# Mutations in a minibinder against an antibiotic biosynthesis monooxygenase

## Starting design

The starting design was a 65-residue minibinder with three helices, modelled against an antibiotic biosynthesis monooxygenase.

Target: MNKPTQTAKPYYRIDSFLVPVAARTEFLARVHETHAVLRQQDGFRQDFIVEQHLDEAKLTIVTVAEWDNEDVVANARKQVQVLHAKNNFDPQQFFARLGIKAEMGNYRPVAE

Starting binder: NVVINEDADANGYVPISAATRRKILEHLDFVPPRKARRLRRIASRPGKVTKAEAREILEQFNGFA

Backbone model:
């Protein structure tokens, strides 16, 4: 599929996780739950969830969410926070319990 | 989760509570070393943070998406 022709530059949330293999299933369940919320938000375009096994003990998971612009990402983050508060879920405690390291950030496309 | 009101003051700065600073400094173990040093510097510095710094903290510590 060709890349779409769009006049508005998208905005990306890209997270990289170093995950013990034993934690993979539980971690991905939370990723899928969160991404299901993202897919319902205005301005959501698409997401990708990809992995690379580093060795028998560890893998990298990268998640990408593509949005119409930076402003819609702020609202989506608030909705994820509502989900987490409702579920009494603390991502930092979750990462510490499972031995996960995480780097998270927002990105703009490189100029064409 | 950390709590930051992202509304910047007239000079483009955002207040961060002592509780938020403490939470950042206590949870750097899950952050890669280079980013952890940067975040430690931001959280240890007196005063407010920039809008960009506040966003970076929220993105890193309020997790998933």
């Amino acid at each position: 599929m060709n890349k779409p022709t769009q006049t508005a530059k998208p905005y990306y949330r890209i997270d990289s996780f170093l995950v013990p293999v034993a934690a993979r299933t539980e971690f991905l369940a939370r990723v899928h739950e969160t991404h299901a919320v993202l897919r319902q938000q205005d301005g959501f375009r698409q997401d990708f969830i990809v992995e690379q096994h580093l060795d028998e003990a560890k893998l990298t998971i990268v998640t990408v969410a593509e949005w119409d612009n930076e402003d819609v990402v702020a609202n989506a983050r608030k909705q994820v926070q509502v989900l987490h508060a409702k579920n009494n879920f603390d991502p930092q405690q979750f990462f510490a319990r499972l031995g996960i390291k995480a780097e998270m950030g927002n990105y703009r496309p490189v100029a064409e | 989760n950390v709590v930051i009101n992202e509304d910047a003051d007239a000079n483009g700065y955002v207040p961060i509570s002592a509780a938020t600073r403490r939470k950042i400094l206590e949870h750097l173990d899950f952050v890669p070393p280079r980013k952890a040093r940067r975040l430690r510097r931001i959280a240890s510095r007196p005063g407010k943070v920039t809008k960009a710094e506040a966003r970076e903290i929220l993105e890193q510590f309020n997790g998933f998406a």

All structures and effects on binding came from prediction and are plausible estimates, not measurements.

The binder's loop around Phe30 lay along the target strand spanning Lys101 to Met104, while its third helix reached target Arg13, Gln92 and Asn106. Near the C-terminus, binder Phe64 sat in a largely hydrophobic pocket that included target Phe17, Phe27, Val31 and Phe95.

Each mutant was made from, and compared with, the best design so far, called the baseline. Mutated residues always belong to the binder, and their contact partners to the target.

## E6Q+K23M

Glu6, in the N-terminal loop, formed a salt bridge with target Arg77, whereas Lys23 in helix 1 had no stable partner. The mutant was predicted to bind more weakly. It could not be placed reliably, and loss of the charge pair may have contributed.

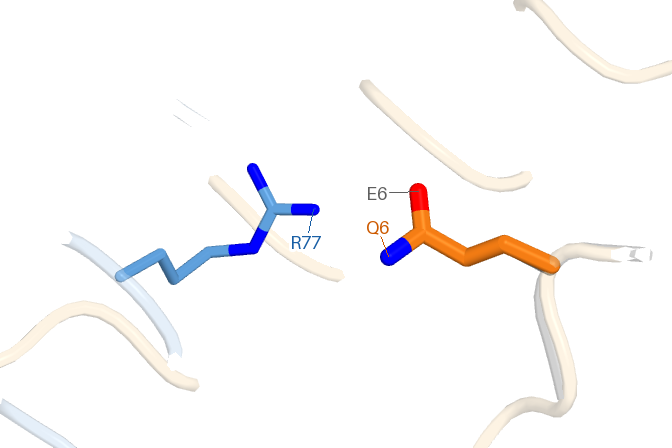
E6Q overlaid on the baseline pose near target Arg77, with the old side chain gray, the new one orange and target residues blue. These views use one predicted model apiece and draw its polar contacts as dashes; the text goes by what most predictions agree on, which may be fewer bonds.

## H27Y

His27 in helix 1 rested against target Gln92. Tyrosine was predicted to strengthen binding, and this mutant became the baseline. Tyr27 kept the same partner, and its larger ring may have covered the glutamine better.

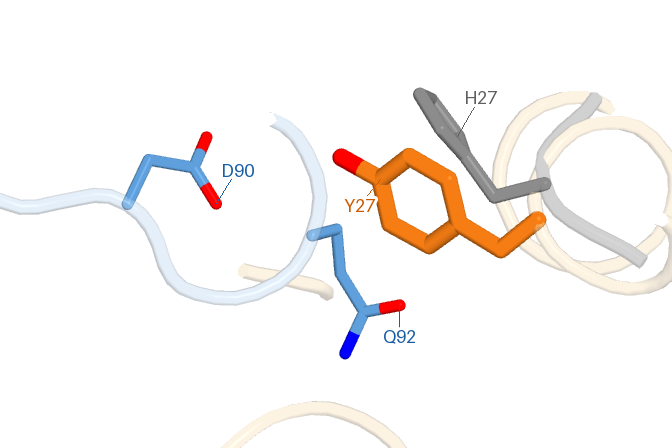
H27Y with target Asp90 and Gln92.

## E6L+F30Q+Q60E

Glu6 paired with target Arg77, Phe30 touched Ala96 and shared a backbone hydrogen bond with Ala102, and Gln60 in helix 3 bonded to the backbone of Ala102 and Met104. These mutations were predicted to weaken binding, and the pose became uncertain. Unlike glutamine, glutamate cannot ordinarily donate hydrogen bonds, which was one possible cause.

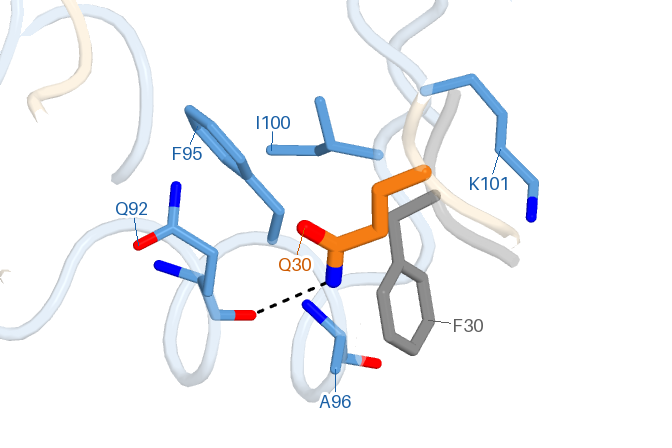
F30Q with target Phe95, Ala96 and neighboring residues.

## E6Q+Y27E+F30M

This mutant replaced the partner of target Arg77 and the rings lying against Gln92 and Ala96. It was predicted to bind much more weakly, with no dependable pose. Removing both aromatic contacts may have cost considerable packing.

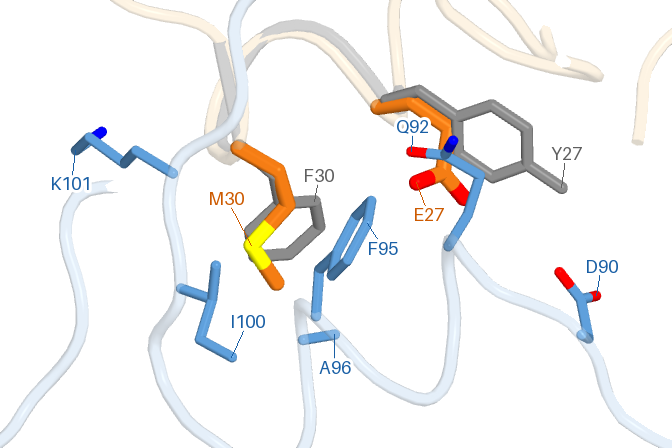
F30M and Y27E overlaid on the baseline pose near target Asp90, Gln92 and Ala96.

## Q60I+G63K+A65N

Gln60 bonded to the target strand, Gly63 grazed Arg13 and Met104, and the backbone of Ala65 bonded to Asp15. The combination was predicted to weaken binding sharply and left the placement unresolved. Isoleucine lacks a hydrogen-bonding side chain, and the larger tail residues may have crowded the pocket.

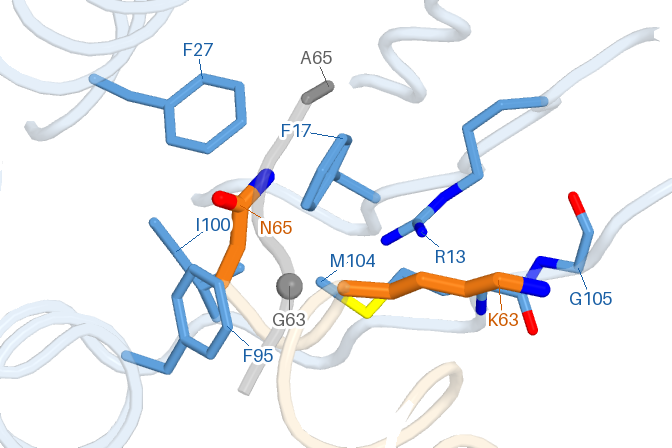
A65N and G63K overlaid on the baseline pose near target Arg13, Phe17 and Met104.

## N1T+E6L+F64N

Asn1 brushed target Asp90 and Pro91, Glu6 paired with Arg77, and Phe64 filled the pocket. Weaker binding was predicted, without a reliable pose. A small polar amide was probably a poor match for the pocket, although its effect was not isolated.

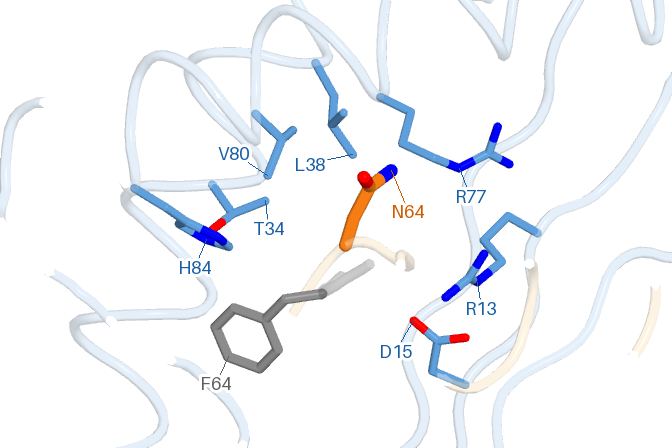
F64N with target residues including Thr34, Leu38 and His84.

## Y27R

Tyr27 lay against target Gln92. Arginine alone was predicted to weaken binding greatly, and no clear pose emerged. A flexible, charged chain apparently could not stand in for the ring.

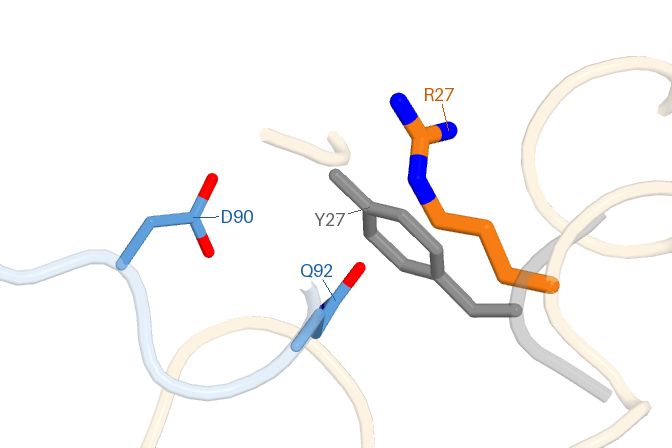
Y27R with target Asp90 and Gln92.

## Q60N

Gln60 bonded to the backbone of target Ala102 and Met104. Shortening it left predicted binding about the same, and the baseline was retained. Asn60 only skimmed Gln92 and Met104, and binder residues 29, 30 and 32 lost contacts with the strand. New bonds from the N-terminal region to target Lys78, Gln81 and Asp90 may have compensated.

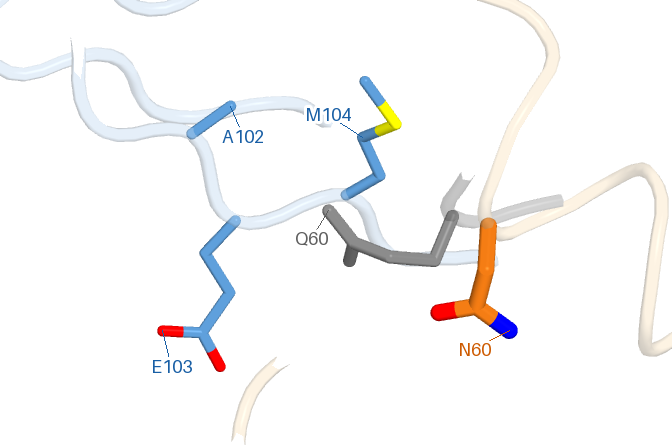
Q60N with target Ala102, Glu103 and Met104.

## Y27M+R55D+E59D+N62D

Tyr27 touched target Gln92. In helix 3, Arg55 paired with Glu70, Glu59 bonded to Arg13 and Asn106, and the Asn62 backbone bonded to Gln81. The mutant was predicted to bind more weakly and had no well-defined position. Losing the ring or placing an acid near Glu70 could have contributed.

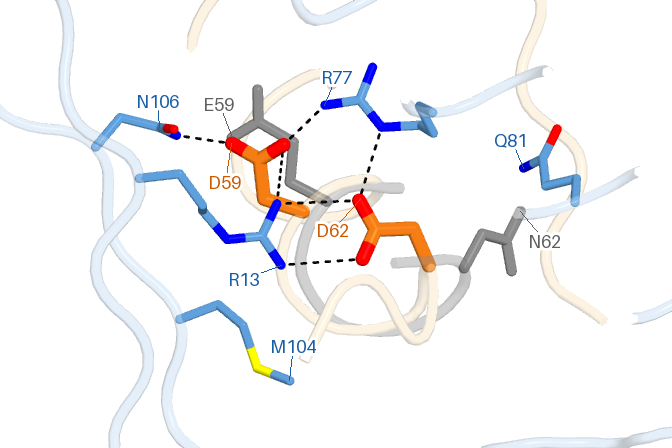
E59D and N62D with target Arg13, Arg77, Gln81 and Asn106.

## F64G

Phe64 contacted the target's pocket, including four phenylalanines. Removing its side chain was predicted to weaken binding. The pose became unreliable, presumably because glycine left the hydrophobic space unfilled.

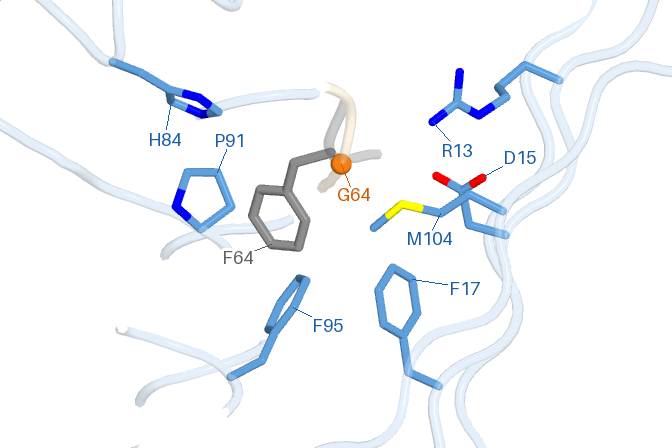
F64G with target residues including Phe17, His84 and Phe95.

## Y27F+F30E+P32F+Q60E

Tyr27 touched target Gln92, while Phe30, Pro32 and Gln60 lined the strand around Ala102. Much weaker binding was predicted, and the mutant could not be positioned with confidence. Two new acids near target Glu103 may have been unfavorable.

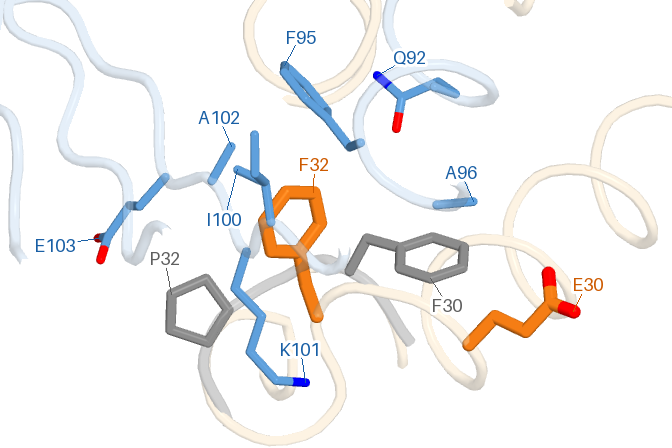
P32F and F30E overlaid on the baseline pose near target Ala96 and Lys101 to Glu103.

## D29P+P32L

In the loop after helix 1, the Asp29 backbone bonded to target Lys101, and Pro32 touched Ala102 and Glu103. The pair was predicted to strengthen binding and was carried forward. Pro29 preserved its bond, while Leu32 additionally reached Ser16 and Lys101 and formed a backbone hydrogen bond with Ala102. Leucine has the backbone NH that proline lacks, which probably improved pairing with the strand.

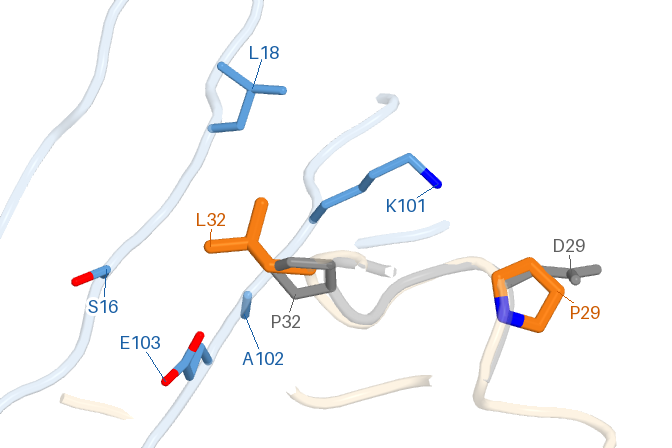
P32L and D29P with target Ser16, Leu18 and Lys101 to Glu103.

## F30A+R34T+K35M+L58M

Phe30 touched target Ala96, and Leu58 grazed Arg77. In helix 2, Arg34 paired with Glu103, and Lys35 lay against it while bonding to the Met104 backbone. This mutant was predicted to bind more weakly. Ala30 kept only its backbone bond, Met35 kept only its packing, and Thr34 and Met58 had no lasting contacts. Losing the ring and both positive charges near Glu103 was a plausible cause.

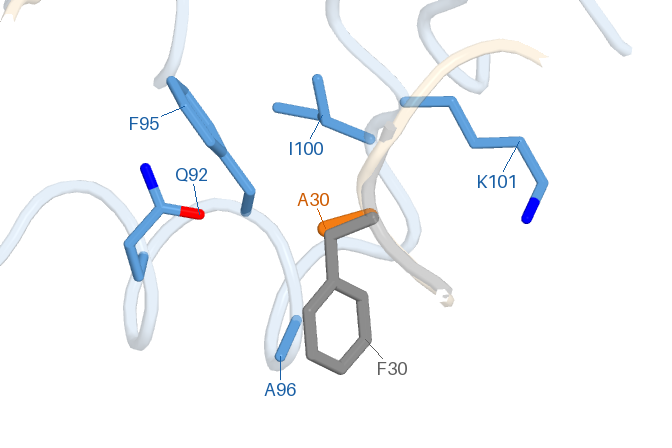
F30A with target Phe95, Ala96 and neighboring residues.

## F30K+R55V+E59R+F64W

Phe30 touched target Ala96, Arg55 paired with Glu70, Glu59 formed salt bridges with Arg13 and Arg77, and Phe64 occupied the pocket. The mutations were predicted to weaken binding severely, leaving no trustworthy pose. Arg59 may have been repelled by the two target arginines, and tryptophan may have been too bulky.

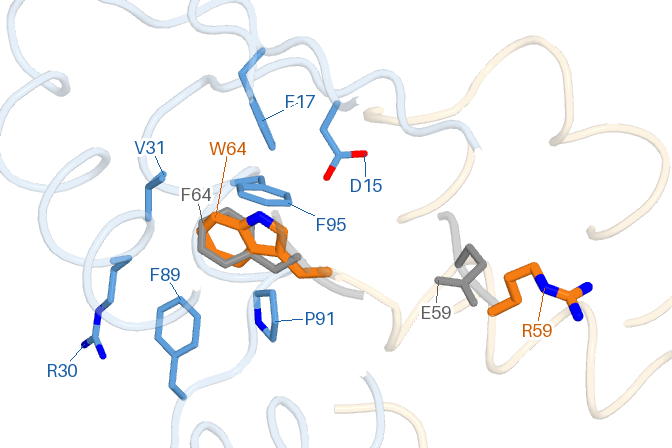
F64W and E59R with target residues including Asp15, Phe17 and Phe95.

## N1G+L25E+E59D+Q60N

Asn1 lightly touched the target near Asp90, and Leu25 in helix 1 had no regular partner. Glu59 bridged Arg13 and Arg77, and Gln60 bonded to Ala102 and Met104. The mutant was predicted to bind more tightly and became the baseline.

Gly1 gained a backbone bond to target Gln92, and Asp59 kept both salt bridges while bonding to Asn106. Asn60 retained the Met104 bond, binder Lys35 lost its own, and Glu25 remained unengaged. Since Q60N alone had been neutral in an earlier baseline, the gain may have come from the other mutations or their combination.

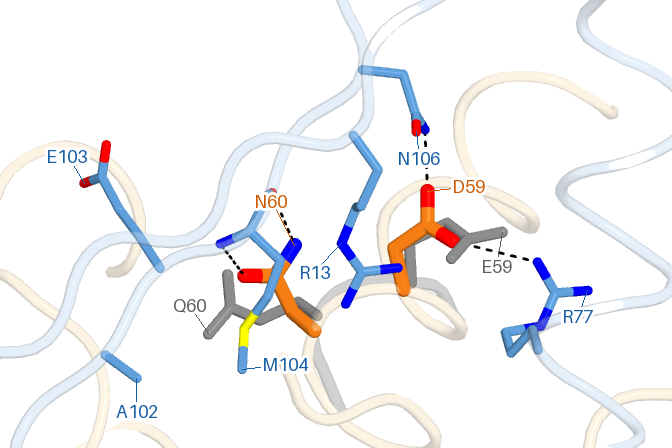
E59D and Q60N with target Arg13, Arg77, Met104 and Asn106.

## G1N+Y27H+R55D

Gly1 and Tyr27 both engaged target Gln92, and Arg55 paired with Glu70 while lying near the like charge of Arg77. Far weaker binding was predicted. Asn1 lost the hydrogen bond, His27 only brushed Gln92, and Asp55 found no partner. The loosened hold on Gln92 was consistent with the earlier advantage of tyrosine over histidine.

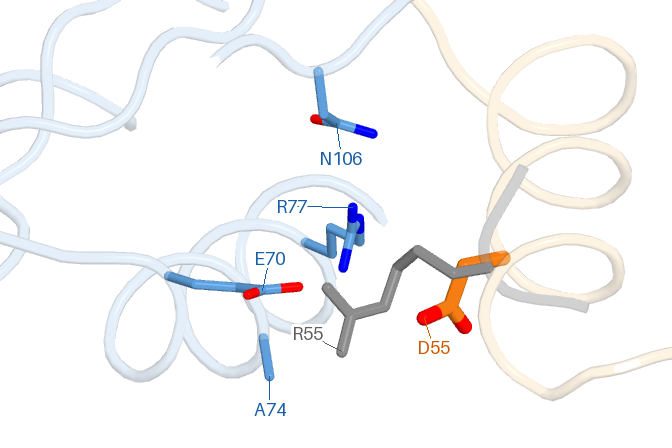
R55D with target Glu70, Ala74, Arg77 and Asn106.

## L58A+D59T+G63R+F64M

Leu58 lay against target Arg77, Asp59 bridged Arg13 and Arg77, Gly63 skimmed both, and Phe64 sat in the pocket. This set was predicted to weaken binding substantially. Ala58 made little contact, and Thr59 formed hydrogen bonds but no salt bridges. Arg63 lay against His84 and Pro91, while Met64 touched Phe17, Arg30 and Phe89. Exchanging a negative charge for a positive one in this basic region probably contributed.

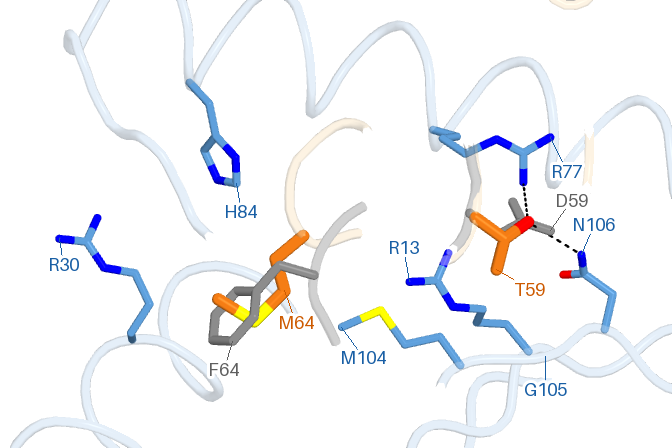
F64M and D59T with target Arg13, Arg30, Arg77 and His84.

## Y27F+P29H+L32I+N62H

Tyr27 touched target Gln92, Pro29 and Leu32 bonded to the strand, and Asn62 lay against Gln81. The mutant was predicted to bind much more weakly, and its placement was uncertain. Despite the conservative character of Y27F and L32I, no individual cause could be identified or excluded.

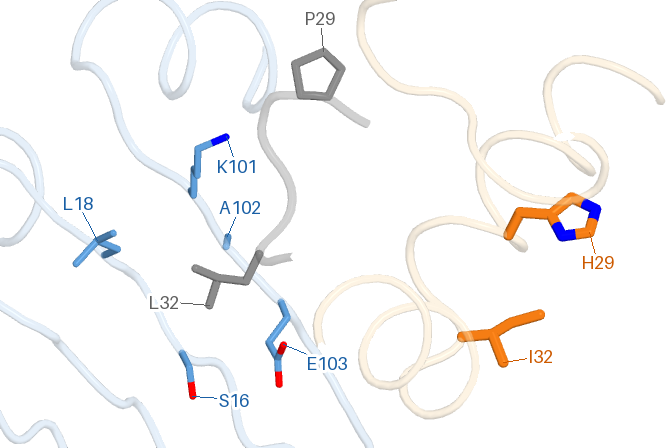
L32I and P29H overlaid on the baseline pose near target Ser16 and Lys101 to Glu103.

## R55Y+F61Y+F64M

Arg55 paired with target Glu70 but lay close to Arg77, the Phe61 backbone bonded to Gln92, and Phe64 filled the pocket. These mutations were predicted to strengthen binding and were retained.

Tyr55 only grazed target Arg77, Tyr61 added packing against Gln92, and Met64 contacted Phe27, Arg30, Phe89, Phe94 and Phe95 while its backbone bonded to Thr34. Binder Lys23 gained a salt bridge with Asp90, although Glu6 lost its bridge with Arg77. Relief of charge repulsion and a repacked pocket may both have helped. Met64 had also appeared in a mutant predicted to be much weaker, so its own contribution remained unclear.

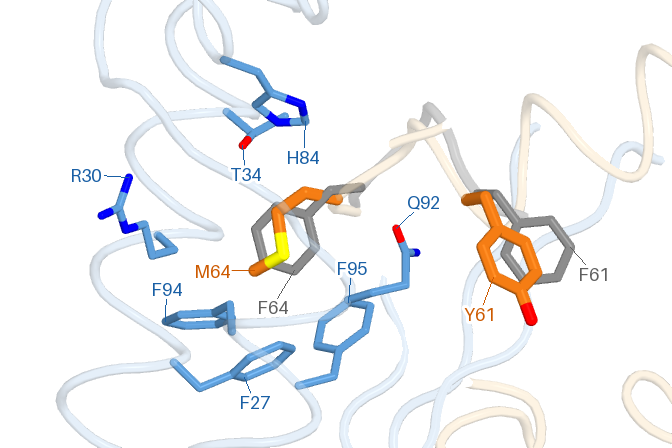
F64M and F61Y with target Phe27, Thr34, Gln92, Phe94 and Phe95.

## Best design

The best design carried N1G+L25E+H27Y+D29P+P32L+R55Y+E59D+Q60N+F61Y+F64M. It was predicted to bind far more tightly than the starting design, with a confidently modelled interface.

Final binder: GVVINEDADANGYVPISAATRRKIEEYLPFVLPRKARRLRRIASRPGKVTKAEAYEILDNYNGMA

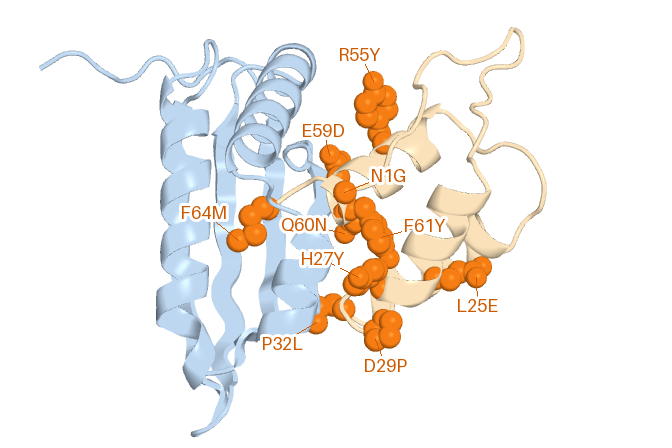
The final complex, with the target pale blue, the binder pale orange and side chains that differ from the start shown as orange spheres.

## What the target wants from a binder

The predictions favored tyrosine at binder position 27 against target Gln92, and a sizeable hydrophobic side chain, phenylalanine or methionine, at position 64 in the pocket. These positions had the most direct support from single mutations.

Mostly on the evidence of combined mutations, the predictions also favored Phe30 and Leu32 pairing with the target backbone at Ala102, basic residues at 34 and 35 near Glu103, and an acid at 59 between Arg13 and Arg77. Position 60 accepted either amide beside Met104, and Tyr61 added packing against Gln92.

The predictions argued against arginine at 27 and an emptied pocket at 64. More tentatively, they disfavored removing the ring at 30, placing an acid at 60, enlarging Gly63, and adding positive charge near target Arg13 and Arg77.